# Fitting a minibinder to a MarR family regulator

This site poses a problem of mixed chemistry: a binder has to cover a greasy patch of leucine, isoleucine and phenylalanine while accommodating the charged and hydroxyl-bearing side chains around it. The target is a MarR family winged helix-turn-helix transcriptional regulator from Priestia megaterium.

Target sequence: MLQRADFIRESNDYIHRYILKNIKKRVEELGFTFPQALVVGTVNTHQPISIKELAKHLKMTHSTVSDIVERLTKKGVLMKAVDPKDRRAVQVRLSEEFVEEVKDIDANANEVINKSIVEALSKLKPEEQEIVEKGFQLLLSAVKANSEGLGIEEIDPLDVINQDFFK

Starting 78-residue minibinder: SEFSFFDYYYPEDVADDLLDSGAISEDDYYTFASAFESGDLEGALEILAALIETADDDDRDELQFAYDIIQNLKEEQQ

Modelled complex:
């Protein structure tokens, strides 16, 4: 049992690294460093956003993020804007010229992830692919059942105890 | 979603990632990897800091990101 759990955990880590490496290669083909792509993606999701908040989201230092933002601003990908309510507060946004390109990149991110899995699965016979899928379905079902048995998602009946008396 | 696939990184992959991106030479790769594998995180950070000083902009992005990953690992171990 413990040997199986270790194998599953290590296999999951390896698959995650495999997908991440494929995404890094795709990002570089688009002309970005991987850290630049992380900044662009976070700005796309959370704009307008300060450099301090970007650093917090990305677990990067302020100086690393500030340098990347400056380079991306010079490339015309990002722009800095002053908060009208606080002229010392600088916010980061996508440039208007780049908004449509980021939407296309973001829309394709799931396709890159799926394509890397499809390429790996294509090394297997169809019946083997079915075994892999079934194995993941079983594991997911077991994890969901275990989470429910722990009561993680249940509402505390005490808050509604008068209504739950007939439970 | 608030959680992204890109939010999790493996410090043990840093040396290979830098080599693959071209931000580190083969000689510096082996020096950095040896320091990291021996648990000398301060030595590993010193190697990255030296490389950052002479890197071009794209290499510096990769090296600064690597530096932050190793620094976070060092702080978690203390």
């Amino acid at each position: 049992m413990l040997q199986r759990a270790d194998f599953i955990r290590e296999s999951n880590d390896y698959i995650h690294r495999y997908i991440l490496k494929n995404i890094k290669k795709r990002v570089e083909e688009l002309g970005f460093t991987f850290p630049q792509a992380l900044v662009v993606g976070t700005v796309n999701t959370h704009q307008p956003i300060s450099i301090k908040e970007l650093a917090k989201h990305l677990k990067m230092t302020h100086s690393t993020v500030s340098d990347i933002v400056e380079r991306l601003t010079k490339k015309g990908v990002l722009m800095k804007a002053v908060d009208p309510k606080d002229r010392r507060a600088v916010q980061v946004r996508l440039s208007e010229e780049f908004v449509e390109e980021v939407k296309d990149i973001d829309a394709n991110a799931n396709e890159v992830i799926n394509k890397s899995i499809v390429e790996a699965l294509s090394k297997l016979k169809p019946e083997e692919q079915e075994i892999v899928e079934k194995g993941f379905q079983l594991l997911l079902s077991a994890v969901k059942a275990n989470s429910e048995g722990l009561g993680i998602e249940e509402i505390d009946p005490l808050d509604v105890i008068n209504q739950d008396f007939f439970k | 979603s608030e959680f992204s696939f890109f939010d999790y990184y493996y410090p043990e992959d840093v040396a290979d990632d830098l080599l693959d991106s071209g931000a580190i030479s083969e000689d510096d790769y082996y020096t950095f990897a040896s320091a990291f594998e021996s648990g000398d995180l301060e030595g590993a950070l010193e190697i990255l800091a030296a490389l950052i000083e002479t890197a071009d902009d794209d290499d510096r992005d990769e090296l600064q990101f690597a530096y932050d990953i190793i620094q976070n690992l060092k702080e978690e171990q203390q």

The binder meets the site mainly through an aromatic N-terminal loop, helix 1 and helix 4. All structures here are predictions, and every outcome is computed from them rather than measured. Each candidate is compared with the working design, the best so far, and replacements are always in the binder.

## Candidate 1: S21E and F65W

S21, in helix 1, only grazes target E28, while F65, in helix 4, rests against target F34, P35, L38 and M60.

Predicted affinity holds steady, so the starting design stays. W65 covers the same hydrophobic patch, which apparently has room for an indole. E21 forms a salt bridge with target K24 but sits near the like charge of E28.

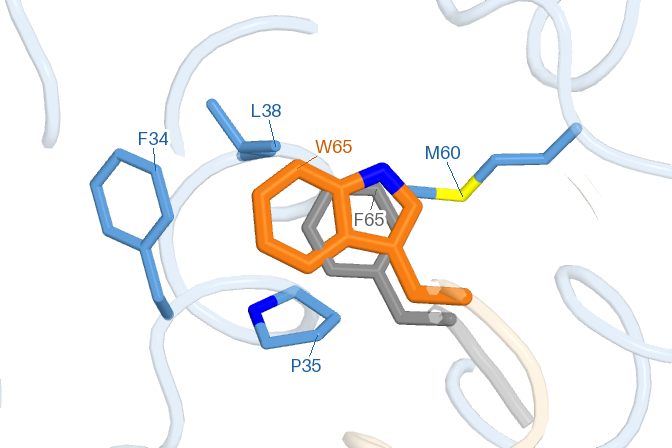
F65W beside target F34, P35, L38 and M60, with the old side chain gray, the new one orange and target residues blue. Each close-up shows one of several predicted models, with close polar atoms joined by dashes; a bond that most other predictions lack is treated as absent in the text.

## Candidate 2: Y8Q and Y9M

In the loop, Y8 leans on target H16 and Y9 on target F34 and L38.

There is no clear predicted change. Q8 still reaches H16, while M9 only brushes target L20 and F34. Neither ring seems essential in this arrangement.

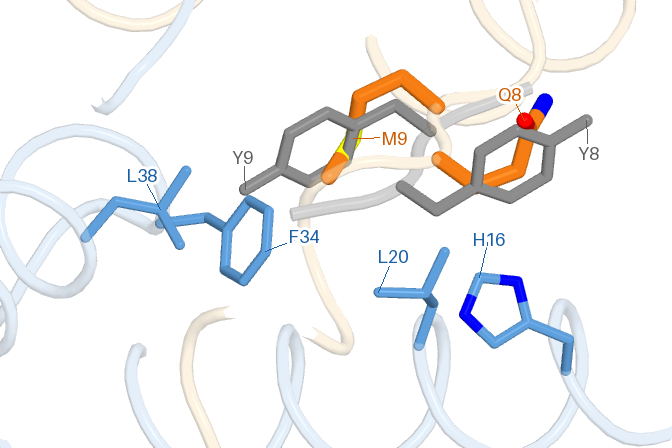
Y8Q and Y9M with target H16, L20, F34 and L38.

## Candidate 3: Y9N and F65L

Both original rings contact target F34 and L38, and F65 also covers P35 and M60.

This is a poorer predicted binder. N9 hardly meets F34, L65 retains only P35, and the binder repositions. Shrinking both side chains probably leaves the hydrophobic patch underfilled.

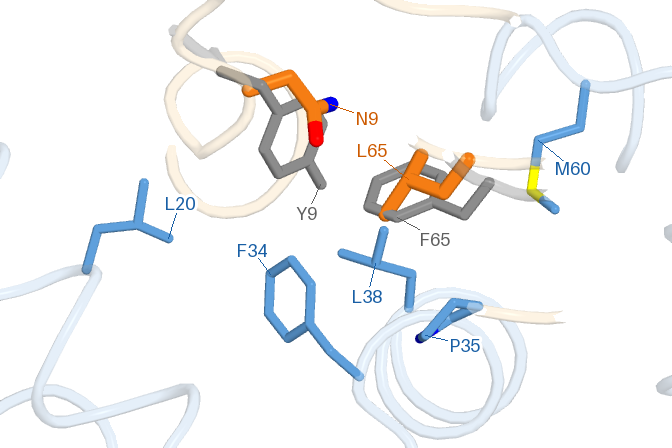
Y9N and F65L with target L20, F34, P35, L38 and M60.

## Candidate 4: F5L and D17S

Loop residue F5 lies against target H16, I19, L20 and I23, with a backbone hydrogen bond to H16. D17, in helix 1, pairs with target K24.

Predicted binding is about the same. The binder settles differently, with L5 against target I23, L38 and F165, and S17 hydrogen-bonded to K24. Alternative hydrophobic contacts may compensate for the missing ring.

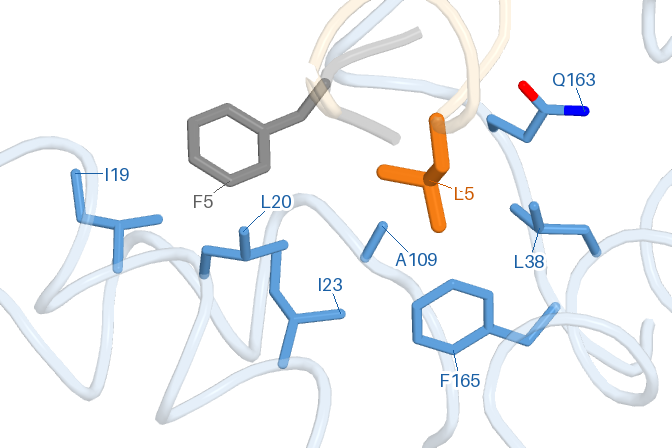
F5L among target I19, L20, I23, L38 and F165.

## Candidate 5: F5Y and Y8N

F5 covers the target helix from H16 to I23, and Y8 shares H16.

The prediction is essentially unchanged. Y5 contacts target H16, L20 and I161, and N8 still touches H16, suggesting that a small polar residue suffices for that contact.

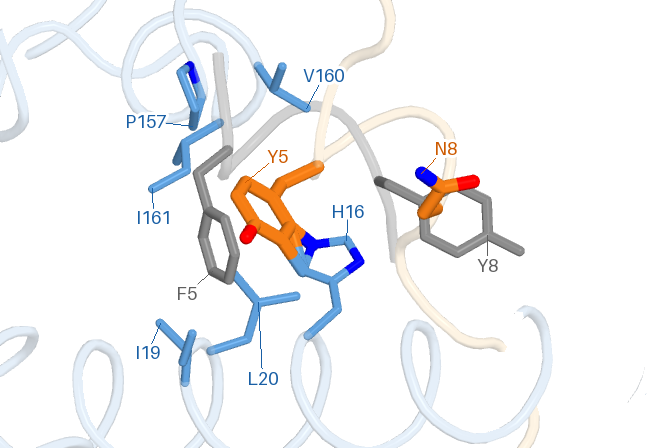
F5Y and Y8N near target H16, I19, L20 and I161, with the old binder overlaid on the new pose.

## Candidate 6: Q64M and E76A

In helix 4, Q64 touches target T64 and hydrogen-bonds to target D67 and R71. E76 has no lasting target contact.

Predicted affinity stays level. M64 gives up those hydrogen bonds and lies against target S63 and T64, so the bonds appear replaceable. A76 remains off the interface.

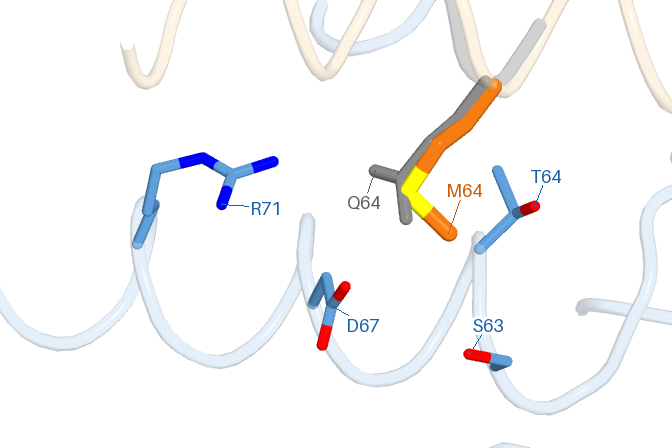
Q64M with target S63, T64, D67 and R71.

## Candidate 7: Y10R and R60W

Loop residue Y10 contacts target D13, H16 and R17, hydrogen-bonding to H16. R60, in helix 4, faces the like charge of target R71.

The result is a predicted tie. In an altered pose, R10 pairs with target D13 but approaches R17, while W60 lies along target T64, D67 and R71. Relieving one repulsion may be offset by creating another.

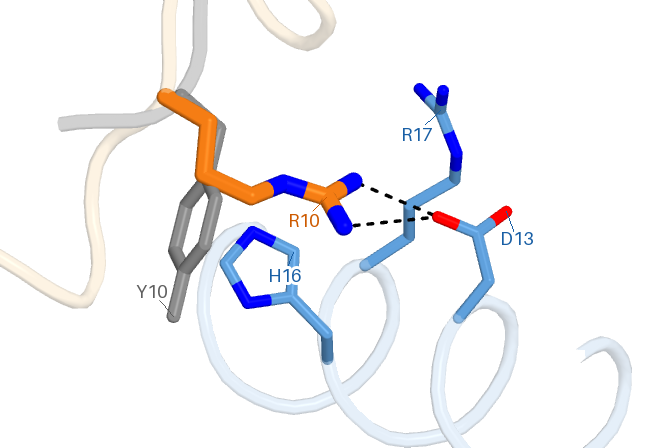
Y10R near target D13, H16 and R17, with the old binder overlaid on the new pose.

## Candidate 8: Y9P and E62K

Y9 touches target F34 and L38. E62, in helix 4, contacts target P35 and lies near the negative E28.

Predicted binding hardly differs. K62 forms a salt bridge with target E28, and P9 moves to H16 and L20. The binder also shifts and F5 loses contacts, perhaps cancelling the better charge match.

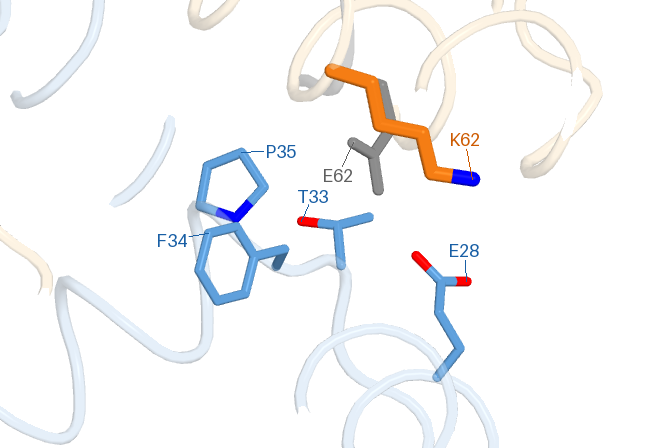
E62K with target E28, T33, F34 and P35.

## Candidate 9: E62I and Q64Y

E62 sits by target P35 and E28, while Q64 hydrogen-bonds to target D67 and R71.

Predicted affinity falls sharply. I62 keeps P35, and Y64 keeps only target T64. Losing those hydrogen bonds was tolerated with methionine, so that alone is an unlikely explanation. A rigid ring or a branched hydrophobe may fit poorly here, but the contacts do not settle it.

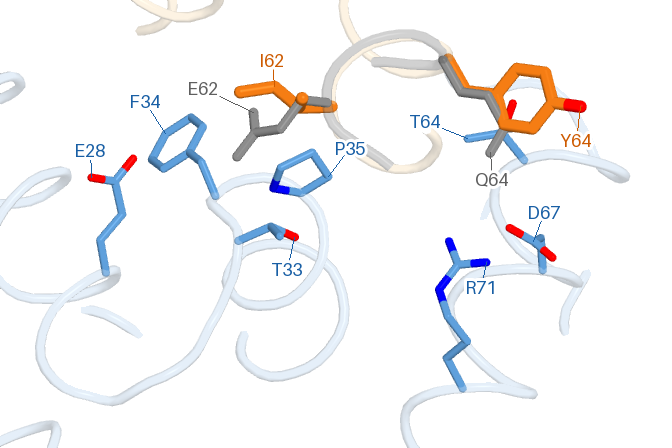
E62I and Q64Y with target E28, P35, T64, D67 and R71.

## Candidate 10: Q64K and F65W

Q64 faces target T64, D67 and R71, and its neighbor F65 covers F34, P35, L38 and M60.

This is a better predicted binder and becomes the working design. K64 forms a salt bridge with target D67 and a hydrogen bond with S63, while W65 keeps the hydrophobic patch. Binder D58 also gains a hydrogen bond to target Q36.

F65W brought no predicted gain alongside S21E, which makes the lysine's charge match a plausible contributor. Neither replacement is tested alone, however.

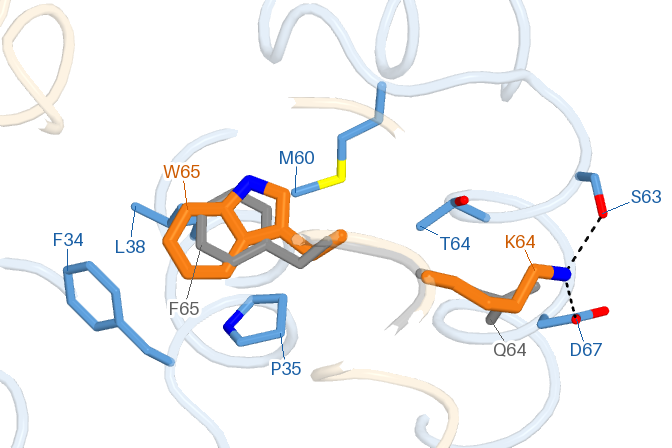
Q64K and F65W with target F34, P35, L38, M60, S63, T64 and D67.

## Candidate 11: F5W and D68N

F5 now contacts target H16, I19, L20 and V160. D68, in helix 4, touches target M60 and hydrogen-bonds to target T64 and to T61, including its backbone.

The predicted loss is large. N68 loses those hydrogen bonds, and W5 contacts only target L20 and I161. A carboxylate probably accepts bonds from this cluster of donors better than an amide does, though the bulky tryptophan may share responsibility.

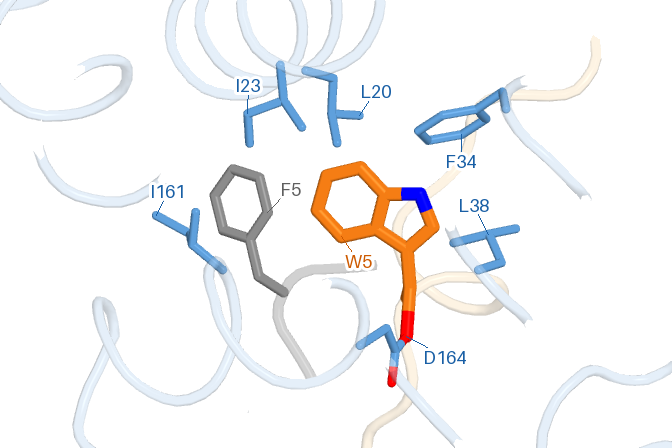
F5W near target L20, I23, F34, L38 and I161, with the old binder overlaid on the new pose.

## Candidate 12: F6L and D59N

Loop residue F6 sits among target L20, I23, F34, L38 and F165. D59, in helix 4, makes no consistent contact.

Predicted affinity is much as before. L6 moves to target L58 and K59, and N59 stays clear. F5 takes over target F34 and L38, so the loop seems able to redistribute its hydrophobic contacts.

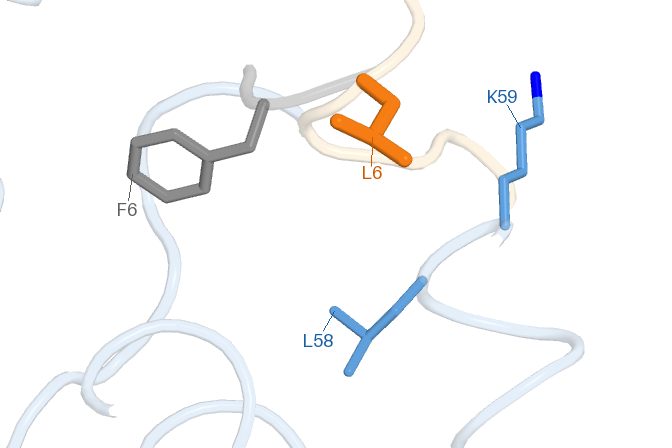
F6L near target L58 and K59, with the old binder overlaid on the new pose.

## Candidate 13: Y8F and D17E

Y8 touches target H16, and D17 has a backbone hydrogen bond with target K24.

Predicted affinity falls. F8 adds target I19, and E17 reaches F34 and forms a salt bridge with K24. However, the binder moves and F5 leaves target H16 and I19. That departure was tolerated in the previous candidate, so the cause remains unclear.

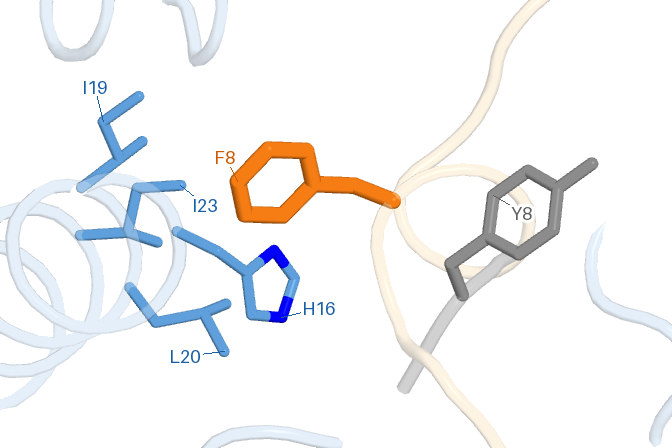
Y8F with target H16, I19, L20 and I23.

## Candidate 14: Y8H and Y10W

Y8 rests on target H16, while Y10 spans target D13, H16, R17 and L20 and hydrogen-bonds to D13.

Neither a gain nor a loss is predicted. H8 keeps H16, and W10 keeps most of the tyrosine's neighbors without its hydrogen bond. A larger ring seems to add little on this polar edge.

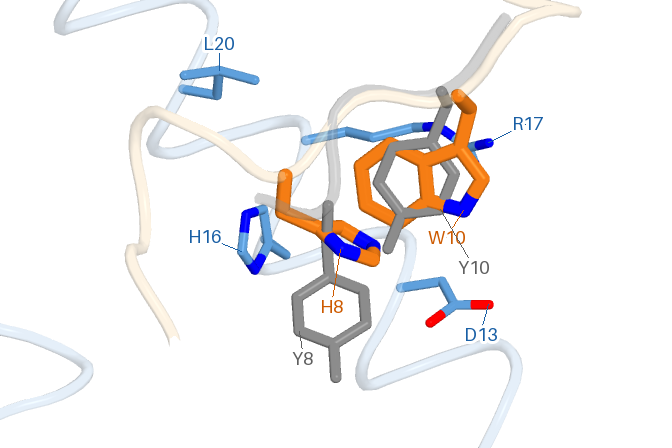
Y8H and Y10W with target D13, H16, R17 and L20.

## Candidate 15: Y10K and E37H

Y10 lies across target D13, H16, R17 and L20. E37, in helix 2, is away from the interface.

The pair gives a predicted gain and is carried forward. Neither new side chain holds a target contact, but the loop rearranges: F5 leaves target H16 and I19 and gains F34, while Y8 extends onto I19 and L20. Removing Y10 may let its neighbors seat better, although an effect of H37 cannot be excluded.

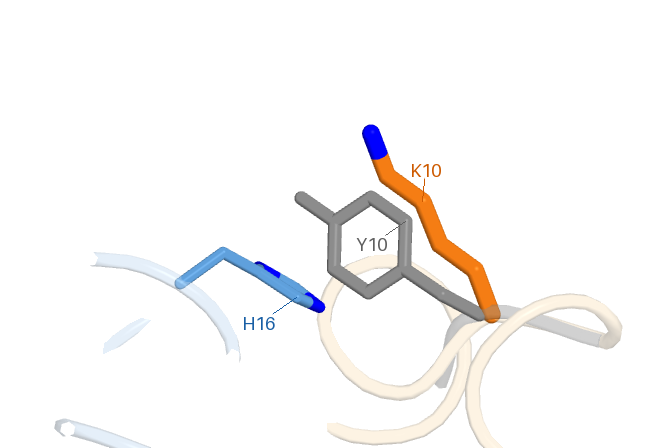
Y10K near target H16, with the old binder overlaid on the new pose.

## Candidate 16: F6A and Y8N

F6 now contacts target L38 and L58, and Y8 covers target H16, I19, L20 and V160.

This candidate is a poorer predicted binder. A6 scarcely reaches L58, and N8 only skims H16. Both replacements remove hydrophobic coverage. Y8N was tolerated earlier, but the tyrosine then touched only H16 and probably had less to lose.

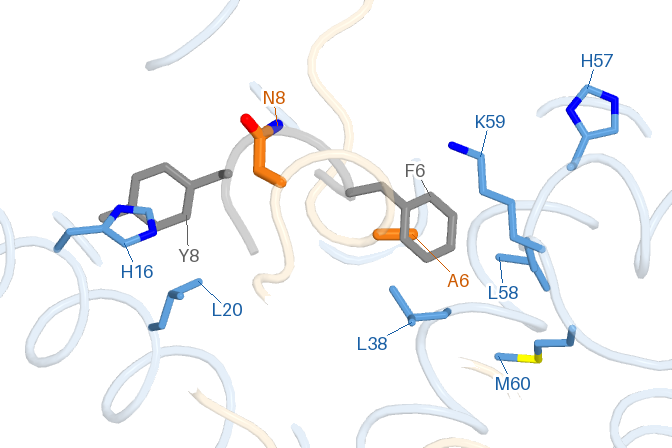
F6A and Y8N with target H16, L20, L38 and L58.

## Candidate 17: F5L and Y8N

F5 nestles among target L20, I23, F34, L38, Q163 and F165, with a backbone hydrogen bond to Q163. Y8 covers the adjoining H16, I19, L20 and V160.

Predicted affinity falls steeply. L5 contacts target H16, I23 and V160, while N8 makes only glancing contact with H16. Each replacement was tolerated in the starting design, so the loss may reflect the rearranged loop's greater reliance on these rings, or their removal together.

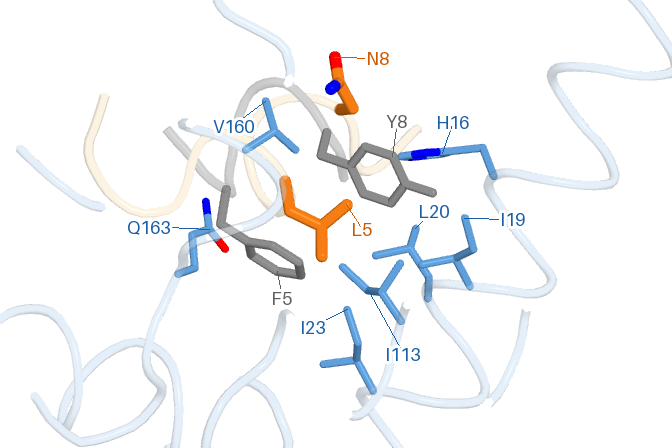
F5L and Y8N with target H16, I19, L20, I23, V160 and Q163.

## What this target wants

The best design is candidate 15, carrying Y10K, E37H, Q64K and F65W. It is a much better predicted binder than the start, with a confidently modelled interface.

Final sequence: SEFSFFDYYKPEDVADDLLDSGAISEDDYYTFASAFHSGDLEGALEILAALIETADDDDRDELKWAYDIIQNLKEEQQ

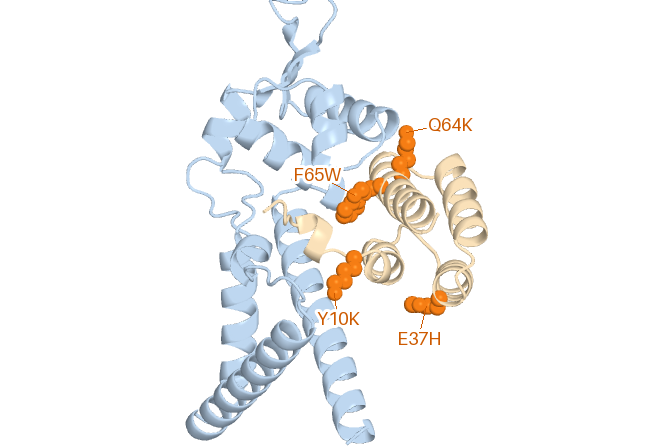
The final complex, with the target pale blue, the binder pale orange and side chains that differ from the start as orange spheres.

The predictions favor large hydrophobic side chains in the loop, with F5, F6 and Y8 covering the surface around target I19, L20, I23, F34, L38 and L58. Position 10 need not touch the target. In helix 4, they favor an aromatic residue at 65 over target F34, P35, L38 and M60, flanked by lysine at 64 for target D67 and aspartate at 68 for target T61 and T64. Acidic binder residues complete the modelled rim, with D57 and D61 at target R71, and D17 and E62 at target K24.

The combinations to avoid are shrinking Y8 along with F5 or F6, shrinking Y9 and F65 together, and the pairs E62I with Q64Y, F5W with D68N, and Y8F with D17E. Because the replacements come in pairs, these are warnings about combinations more than verdicts on single residues.